Side-chain replacements in a nanobody against a NIPSNAP domain

The target was a NIPSNAP domain-containing protein, or possibly one domain of it. The site addressed by the binder, a nanobody of 122 residues, combined exposed β-strands, a neighbouring helical surface and adjoining loops.

Target sequence: MIYEWRIYEAYPGRLDALNERFAKITLKYFEKHGIKVVGFWTAIIGTSNVLYYMVAFEDLAHRERAWNAFAADQGWVKARKETEEKAGGPLTERIVNMIFKPTDYSPMK

Starting nanobody: EVQLVESGGGVVQPGRSLRLSCAASGFTLSEYIMHWVRQAPGKGLEWIGNIEDFDYTDYNPSLKSLVTISRDDSTNTLYLQMNSLRAEDTAIYYCARLSGIGPEYLRRGRSWGKGTLVTVSS

Predicted structure:
Amino acid sequence: MIYEWRIYEAYPGRLDALNERFAKITLKYFEKHGIKVVGFWTAIIGTSNVLYYMVAFEDLAHRERAWNAFAADQGWVKARKETEEKAGGPLTERIVNMIFKPTDYSPMK
Amino acid sequence: EVQLVESGGGVVQPGRSLRLSCAASGFTLSEYIMHWVRQAPGKGLEWIGNIEDFDYTDYNPSLKSLVTISRDDSTNTLYLQMNSLRAEDTAIYYCARLSGIGPEYLRRGRSWGKGTLVTVSS
């Protein structure tokens, strides 16, 4: 397995809307497109107004197919646009990702 | 340092097309939602559109049929394609990272270029 860490820096006041979109909409589309969720976190100590999450793929080829299918899904595209229209604009300002290979001693491989 | 440099402006005839460029340095353009904004003579700032992750775009409804935003991550460059230009499209065009949503953030922008002037006249 490979793991992708994603860091979503929300616009001021928009973290709640971002969390709601993930909980009510985005997770269904992740499941539809074979994007395995590891977890979602916000900081207790660290940078505020940021959503952290990790997903897993079999390999980079699976990752490419899964993200491309998700991004092109017209149901997701429409739902995403509706949430941004309701909020008065985009929810996130910056997205950073990193892709990890587990070490041999990692409990999660 | 963070810099945004717009180019490609000039005088064009009505009905023609023009592509503006925005060269970014000091940051990775694809990590940020990026915006195009314009200011016509004697008017306030007008949001044109943005580009997000997966190249999702959103546009000002009044401009949606006339503009396309794209980017080239390998050259860290943002583009604005404008078609069927009209005299009312005469403005200074800016690319920007905005620090929030709302009119105050259009004026306060986290990073703005100097702009490039587009004049549409015969």
């Amino acid at each position: 397995m490979i793991y992708e860490w994603r860091i979503y820096e929300a616009y001021p006041g928009r973290l709640d809307a971002l969390n709601e979109r993930f909980a009510k909409i985005t997770l269904k589309y992740f499941e539809k497109h074979g994007i395995k969720v590891v977890g979602f976190w916000t900081a207790i100590i660290g940078t505020s107004n940021v959503l952290y999450y990790m997903v897993a793929f079999e390999d980079l080829a699976h990752r490419e197919r899964a993200w491309n299918a998700f991004a092109a899904d017209q149901g997701w595209v429409k739902a995403r646009k509706e949430t941004e229209e309701k909020a008065g604009g985009p929810l996130t300002e910056r997205i950073v990702n990193m892709i990890f290979k587990p070490t041999d001693y990692s409990p999660m491989k | 340092e963070v810099q945004l440099v717009e180019s490609g402006g000039g005088v064009v005839q009505p009905g023609r097309s023009l592509r503006l460029s925005c060269a970014a340095s000091g940051f990775t353009l694809s990590e940020y939602i990026m915006h195009w904004v314009r200011q016509a003579p004697g008017k306030g700032l007008e949001w044109i559109g943005n580009i997000e992750d997966f190249d999702y775009t959103d546009y000002n409804p009044s401009l949606k049929s006339l503009v396309t935003i794209s980017r080239d991550d390998s050259t860290n460059t943002l583009y604005l394609q404008m078609n069927s230009l009209r005299a009312e499209d005469t403005a200074i065009y800016y690319c920007a990272r905005l620090s929030g949503i709302g009119p105050e953030y259009l004026r306060r922008g986290r990073s703005w270029g100097k702009g490039t002037l587009v004049t549409v006249s015969s």

All structures and binding outcomes described here were computed, and none was measured in an experiment. Residues are numbered sequentially along each chain, not by an antibody scheme. Each mutant was made from, and compared with, the best design so far, called the baseline.

In the starting model, the nanobody's first binding loop, CDR1, formed backbone hydrogen bonds with target Glu93 and Ile95. CDR2 reached target Arg6 and the helical surface around Trp67 and Arg80, while CDR3 met target Tyr11, Arg14, Pro90 and Glu93.

The mutant E31Y, in CDR1, was predicted to bind far worse than the starting design. Glu31 had formed a salt bridge with target Arg94, a backbone hydrogen bond with Ile95 and a packing contact with Val96. The mutant could not be placed reliably on the target, so its contacts were unknown, but losing the negative charge beside the arginine was a plausible cause.

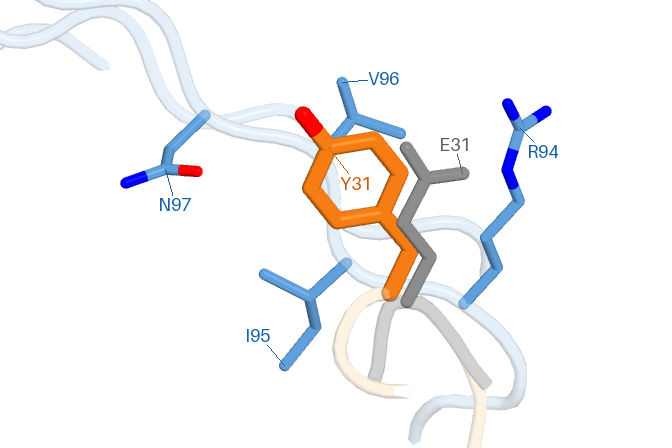
E31Y is shown beside target Arg94, Ile95 and Val96, with the old side chain gray, the new one orange and target residues blue. These views use one predicted model apiece and draw its polar contacts as dashes; a bond that most other predictions lack is treated as absent in the text.

E31Y+Y56V also scored far below the baseline. In CDR2, Tyr56 had rested against target Ala71, Val77 and Arg80, with hydrogen bonds to Trp76 and the Ala71 backbone. Valine has neither the reach nor the hydroxyl to do the same. No dependable complex emerged, but since E31Y alone had done as much, the cost of Y56V could not be separated.

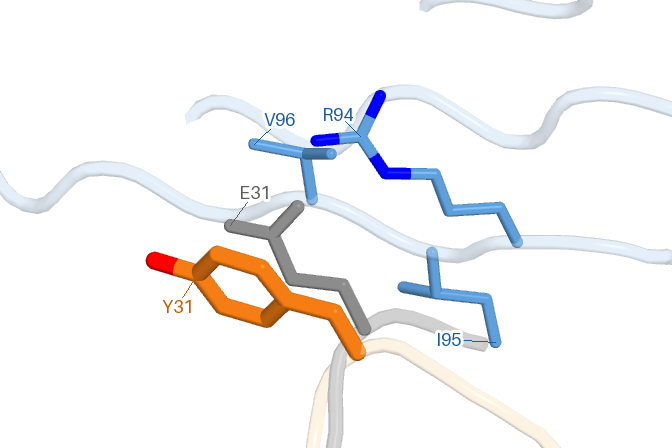
The E31Y replacement of the double mutant is shown with target Arg94, Ile95 and Val96.

With H35F, the nanobody underperformed by a large margin in silico. His35 of CDR1 had been hydrogen bonded to target Tyr11, and phenylalanine retains a ring while giving up the nitrogen atoms needed for that bond. The mutant's position on the target was uncertain, so a need for polarity here remained an inference.

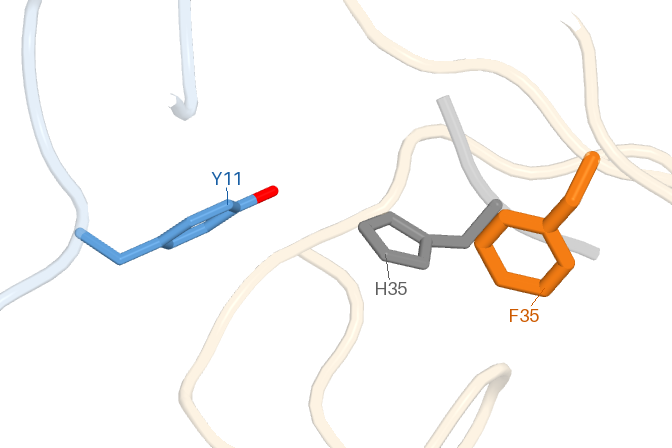
H35F is shown next to target Tyr11.

The CDR3 replacement G100M scored below the baseline. Gly100 had only grazed target Tyr11 and Pro12, whereas methionine lay against Tyr11 and Pro90, and binder Leu98 gained a backbone hydrogen bond to Tyr11. However, binder Arg110 lost its salt bridge with target Glu93. Accommodating a side chain may have rearranged the loop at a cost greater than the new contacts repaid.

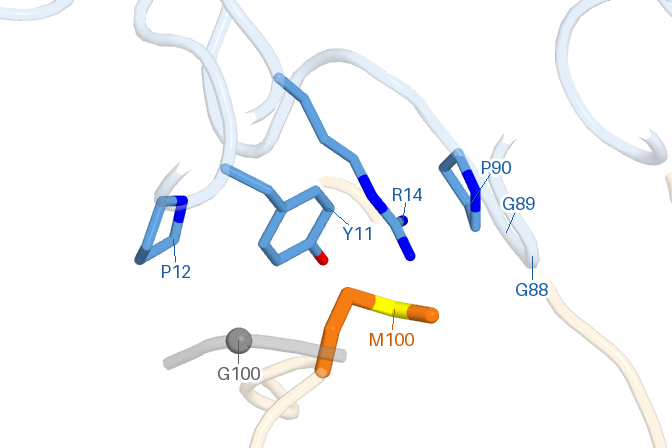
G100M is shown among target Tyr11, Pro12, Arg14 and Pro90.

Predicted binding was far worse for F54W. Phe54 of CDR2 had sat against target Trp67 and Ala71, a nonpolar patch well suited to a phenyl ring. The larger indole may not have fitted there, although the modelled complex was too uncertain to show this.

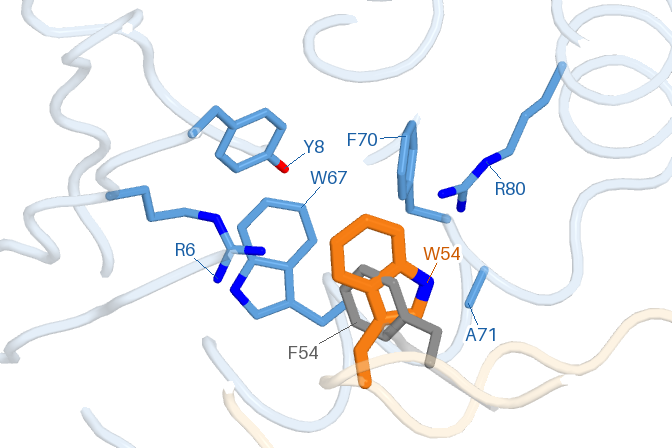
F54W is shown with target Trp67, Phe70, Ala71 and nearby residues.

At the adjacent position, D53W underperformed the baseline in silico. Asp53 had paired with target Arg6 and touched Ile95, and tryptophan kept only the latter contact. The nanobody also shifted. Although its Glu31 gained packing against target Arg94, its Ile33 lost both packing and a backbone hydrogen bond with target Glu93, and its His35 lost the bond to target Tyr11. A replacement in CDR2 thus appeared to disturb CDR1 as well.

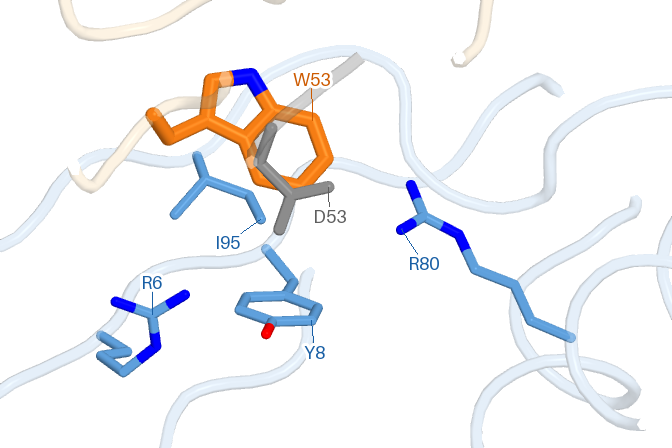
D53W is shown with target Arg6, Tyr8, Arg80 and Ile95.

Y32R+G100E was predicted to bind worse. Tyr32 had lain against target Arg94 and hydrogen bonded to it; arginine kept the packing but lost the bond and brought two positive charges together. Glu100 found no lasting partner, and the salt bridge from binder Arg110 to target Glu93 disappeared, as it had with G100M. Either replacement could have contributed.

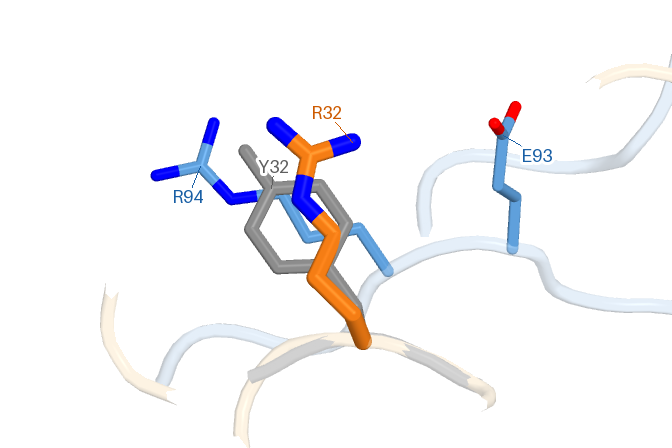
Y32R is shown beside target Glu93 and Arg94.

I33F+T57W scored far below the baseline. Ile33 had contacted target Tyr11, Pro90 and Glu93 while pairing its backbone with that of Glu93, whereas Thr57 had made no persistent contact. Crowding at position 33 was one possible explanation, but with two enlarged side chains and no trustworthy complex, the cause stayed open.

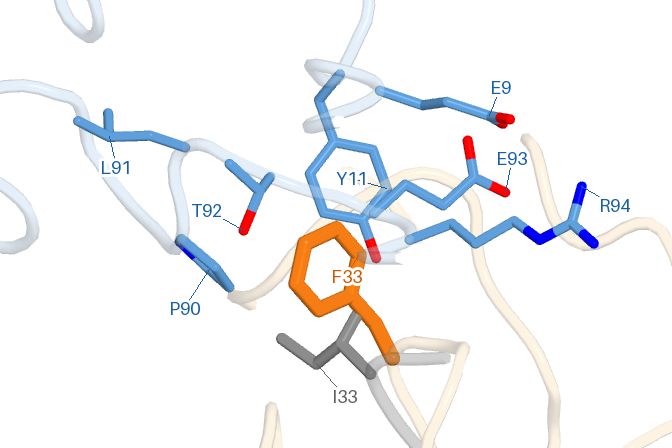
I33F is shown near target Tyr11, Pro90 and Glu93, with the mutant superimposed on the baseline pose.

The single replacement D53M was predicted to bind far worse. Methionine touched target Thr92 and Arg94 as well as Ile95, but could not form the aspartate's salt bridge with Arg6. Together with D53W, this suggested that nonpolar contact was a poor substitute for charge here. The contacts did not explain why methionine fared worse than tryptophan.

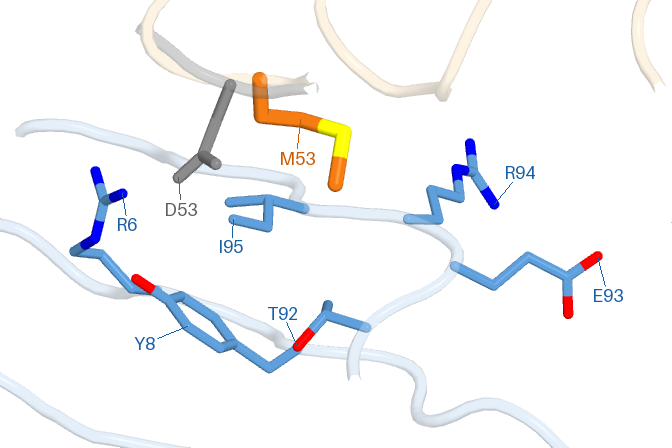
D53M is shown with target Arg6, Tyr8 and the stretch from Thr92 to Ile95.

D53E outperformed the starting design in silico and became the baseline. Glutamate preserved both the salt bridge with target Arg6 and the contact with Ile95, and the neighbouring binder residue Phe54 now also reached target Phe70. One extra methylene group may have let the loop settle more comfortably while keeping the charges paired.

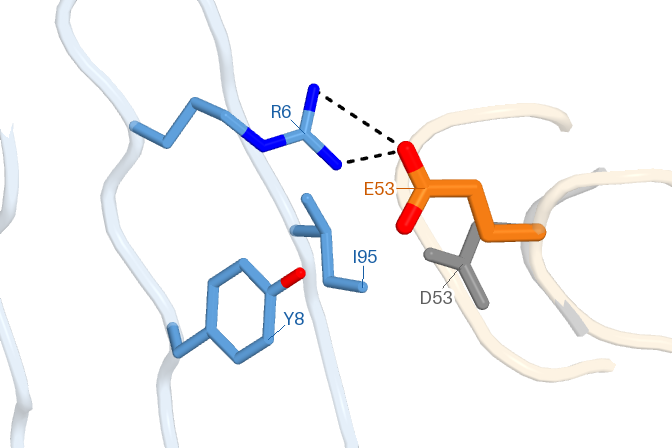
D53E is shown with target Arg6, Tyr8 and Ile95.

On this background, Y56K+L98D scored far below the baseline. Lysine removed the ring and hydroxyl with which Tyr56 had engaged the helical surface, and put a positive charge at a position near target Arg80. Aspartate introduced a charge where Leu98 had lightly brushed target Tyr11 and Glu93. The complex was poorly defined, and neither replacement could be singled out.

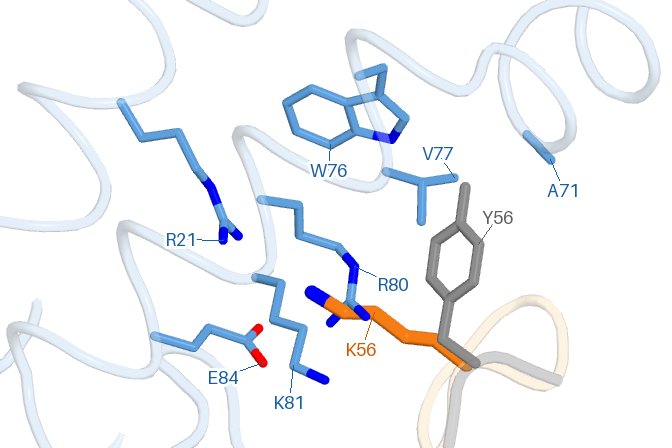
Y56K is shown near target Ala71, Trp76, Val77 and Arg80, with the mutant superimposed on the baseline pose.

S99W scored about level with the baseline and was not retained. Like serine before it, tryptophan made only glancing contact with target Tyr11 and Pro12. This CDR3 position evidently had room for a large ring, but the added bulk made no substantial new contact.

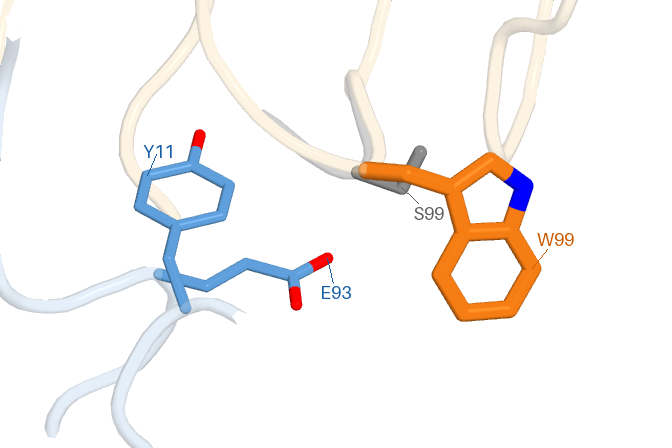
S99W is shown with target Tyr11 and Glu93.

Further along CDR3, I101E was predicted to bind worse. Ile101 had rested on target Pro90, a favourable meeting of nonpolar surfaces. Glutamate merely skimmed target Pro12 and Arg14, forming no salt bridge with the arginine, and binder Arg110 again parted from target Glu93. The loss of both packing and a charge pair probably accounted for the decline.

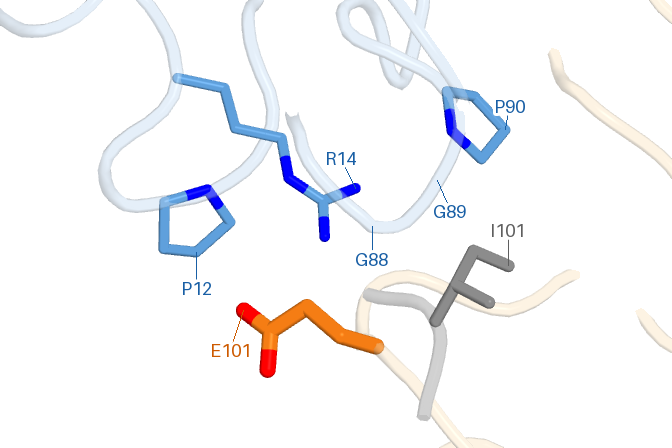
I101E is shown among target Pro12, Arg14 and Pro90.

F54Y+R110I underperformed severely in silico. Tyrosine added a hydroxyl to the ring that had lain against target Trp67, Phe70 and Ala71, while isoleucine removed the charge that had paired with Glu93. Both were plausible liabilities, and no reliable arrangement was obtained to help distinguish them.

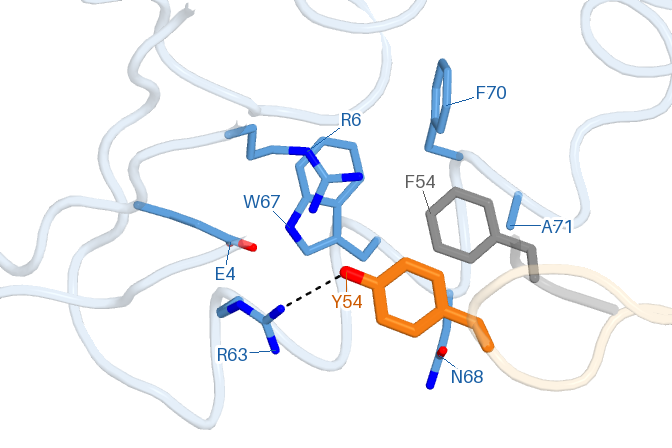
F54Y is shown with target Trp67, Phe70, Ala71 and surrounding residues.

Y32W+D58Y was predicted to bind better, and both replacements joined D53E in the baseline. Trp32 gave up the tyrosine's hydrogen bond to target Arg94 but spread across both Glu93 and Arg94. Asp58 had been in marginal contact with target Lys81, and Tyr58 made similarly light contact with Glu84. Elsewhere, binder Glu53 gained a salt bridge with target Arg80, while binder Glu31 lost its contact with target Val96. Broader packing at position 32 or removal of an acid near target Glu84 could have helped, but neither was tested alone.

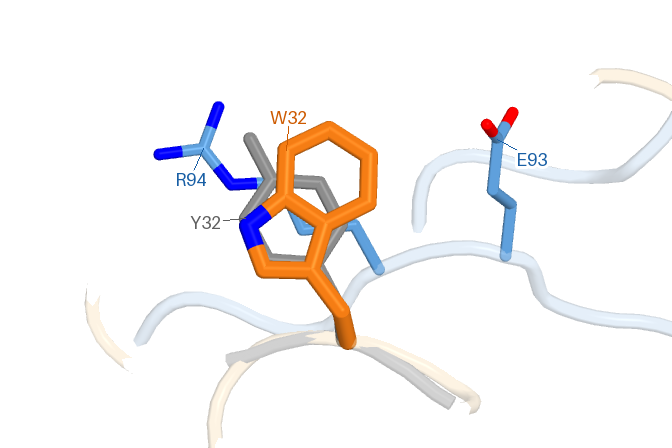
Y32W is shown beside target Glu93 and Arg94.

F54M+R110Y scored far below the new baseline. A flexible chain replaced the ring that had met target Trp67, Phe70 and Ala71, and tyrosine could not reproduce the arginine's salt bridge with Glu93. The model gave no credible placement for the mutant. Since positions 54 and 110 had again changed together, their separate shares remained unknown.

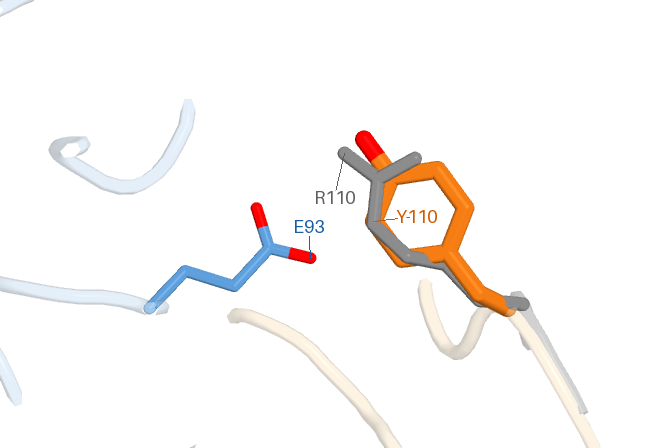
R110Y is shown near target Glu93, with the mutant superimposed on the baseline pose.

For H35W+E53Y, predicted binding was far worse. Trp35 kept only a faint contact with target Tyr11 in place of the histidine's hydrogen bond. Glu53 had formed salt bridges with target Arg6 and Arg80 and a hydrogen bond with Tyr8; tyrosine lost these and kept just the packing against Ile95. Binder Tyr56 also lost touch with target Val77. The result agreed with the earlier single replacements, which pointed to a need for specific polar interactions at both positions.

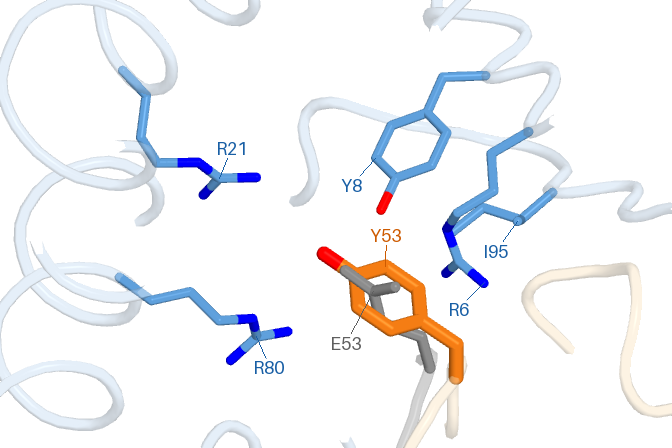
E53Y is shown with target Arg6, Tyr8, Arg80 and Ile95.

I33S+E52M scored above the baseline, and both replacements were kept. Ser33 gave up the isoleucine's contacts with target Pro90 and Thr92, retained the packing and backbone hydrogen bond with Glu93, and added packing and a hydrogen bond with Tyr11. Glu52 had paired with target Arg80 but also lain near the like-charged Glu84, whereas Met52 settled against Thr92, Arg94 and Ile95. Binder Asn50, Tyr58 and Tyr105 gained contacts with target Pro90, Gly88 and Pro12, respectively. In exchange, binder Glu53 lost its links to target Tyr8 and Arg80, and binder Phe54 left target Phe70. A closer fit to the strand and loops, with less repulsion, may have outweighed these losses, though the credit belonged to the pair.

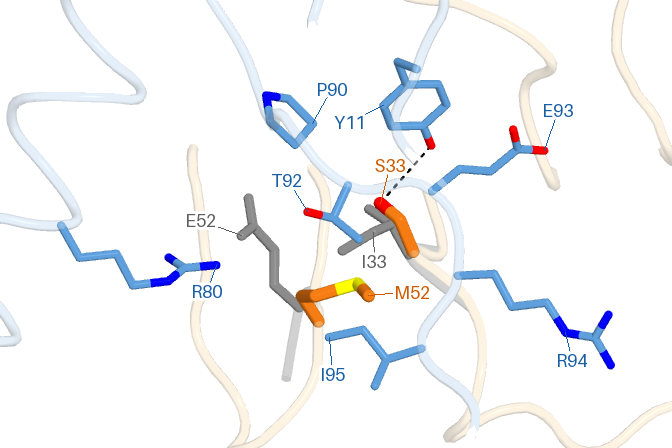
I33S+E52M is shown with target Tyr11, Arg80, Pro90 and the stretch from Thr92 to Ile95.

The best design overall therefore carried Y32W+I33S+E52M+D53E+D58Y. It was predicted to bind far better than the starting nanobody, and its interface was modelled with confidence.

Final nanobody: EVQLVESGGGVVQPGRSLRLSCAASGFTLSEWSMHWVRQAPGKGLEWIGNIMEFDYTYYNPSLKSLVTISRDDSTNTLYLQMNSLRAEDTAIYYCARLSGIGPEYLRRGRSWGKGTLVTVSS

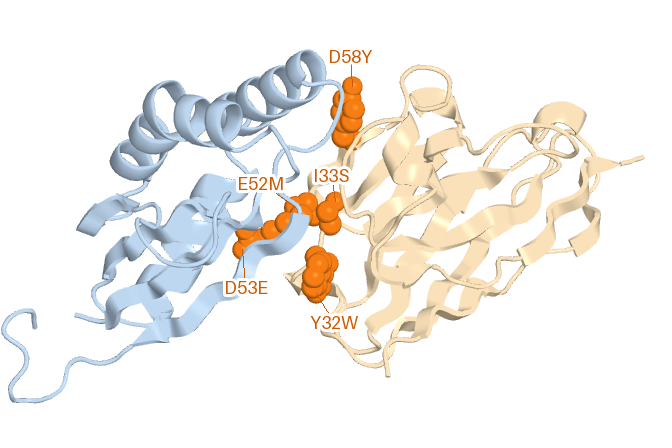
The final complex is shown with the target pale blue, the binder pale orange and the side chains that differ from the start as orange spheres.

Taken together, the predictions favoured a binder whose CDR1 backbone paired with target Glu93 and Ile95, supported by an acid at position 31 for target Arg94 and a histidine at 35 for target Tyr11. In CDR2 they favoured an acid at 53 facing target Arg6, glutamate more than aspartate, and phenylalanine at 54 against target Trp67 and Ala71. In CDR3 they preferred glycine at 100 and nonpolar isoleucine at 101, beside target Pro90. Binder Tyr56, on the helical surface, and Arg110, paired with target Glu93, also appeared worth keeping, although neither was replaced alone. Aromatic residues at 32 and 58 were favoured as a pair, as was a small polar residue at 33 combined with methionine at 52.

The predictions disfavoured removing the charge at binder position 31 or 53, exchanging His35 for a nonpolar ring, enlarging Phe54, and making CDR3 changes that separated Arg110 from its partner. A positive charge at 32 and a bulky ring at 33 were also suspect, on the evidence of double mutants only. Added packing accompanied a predicted gain only when the salt bridges to target Arg6, Glu93 and Arg94 stayed intact.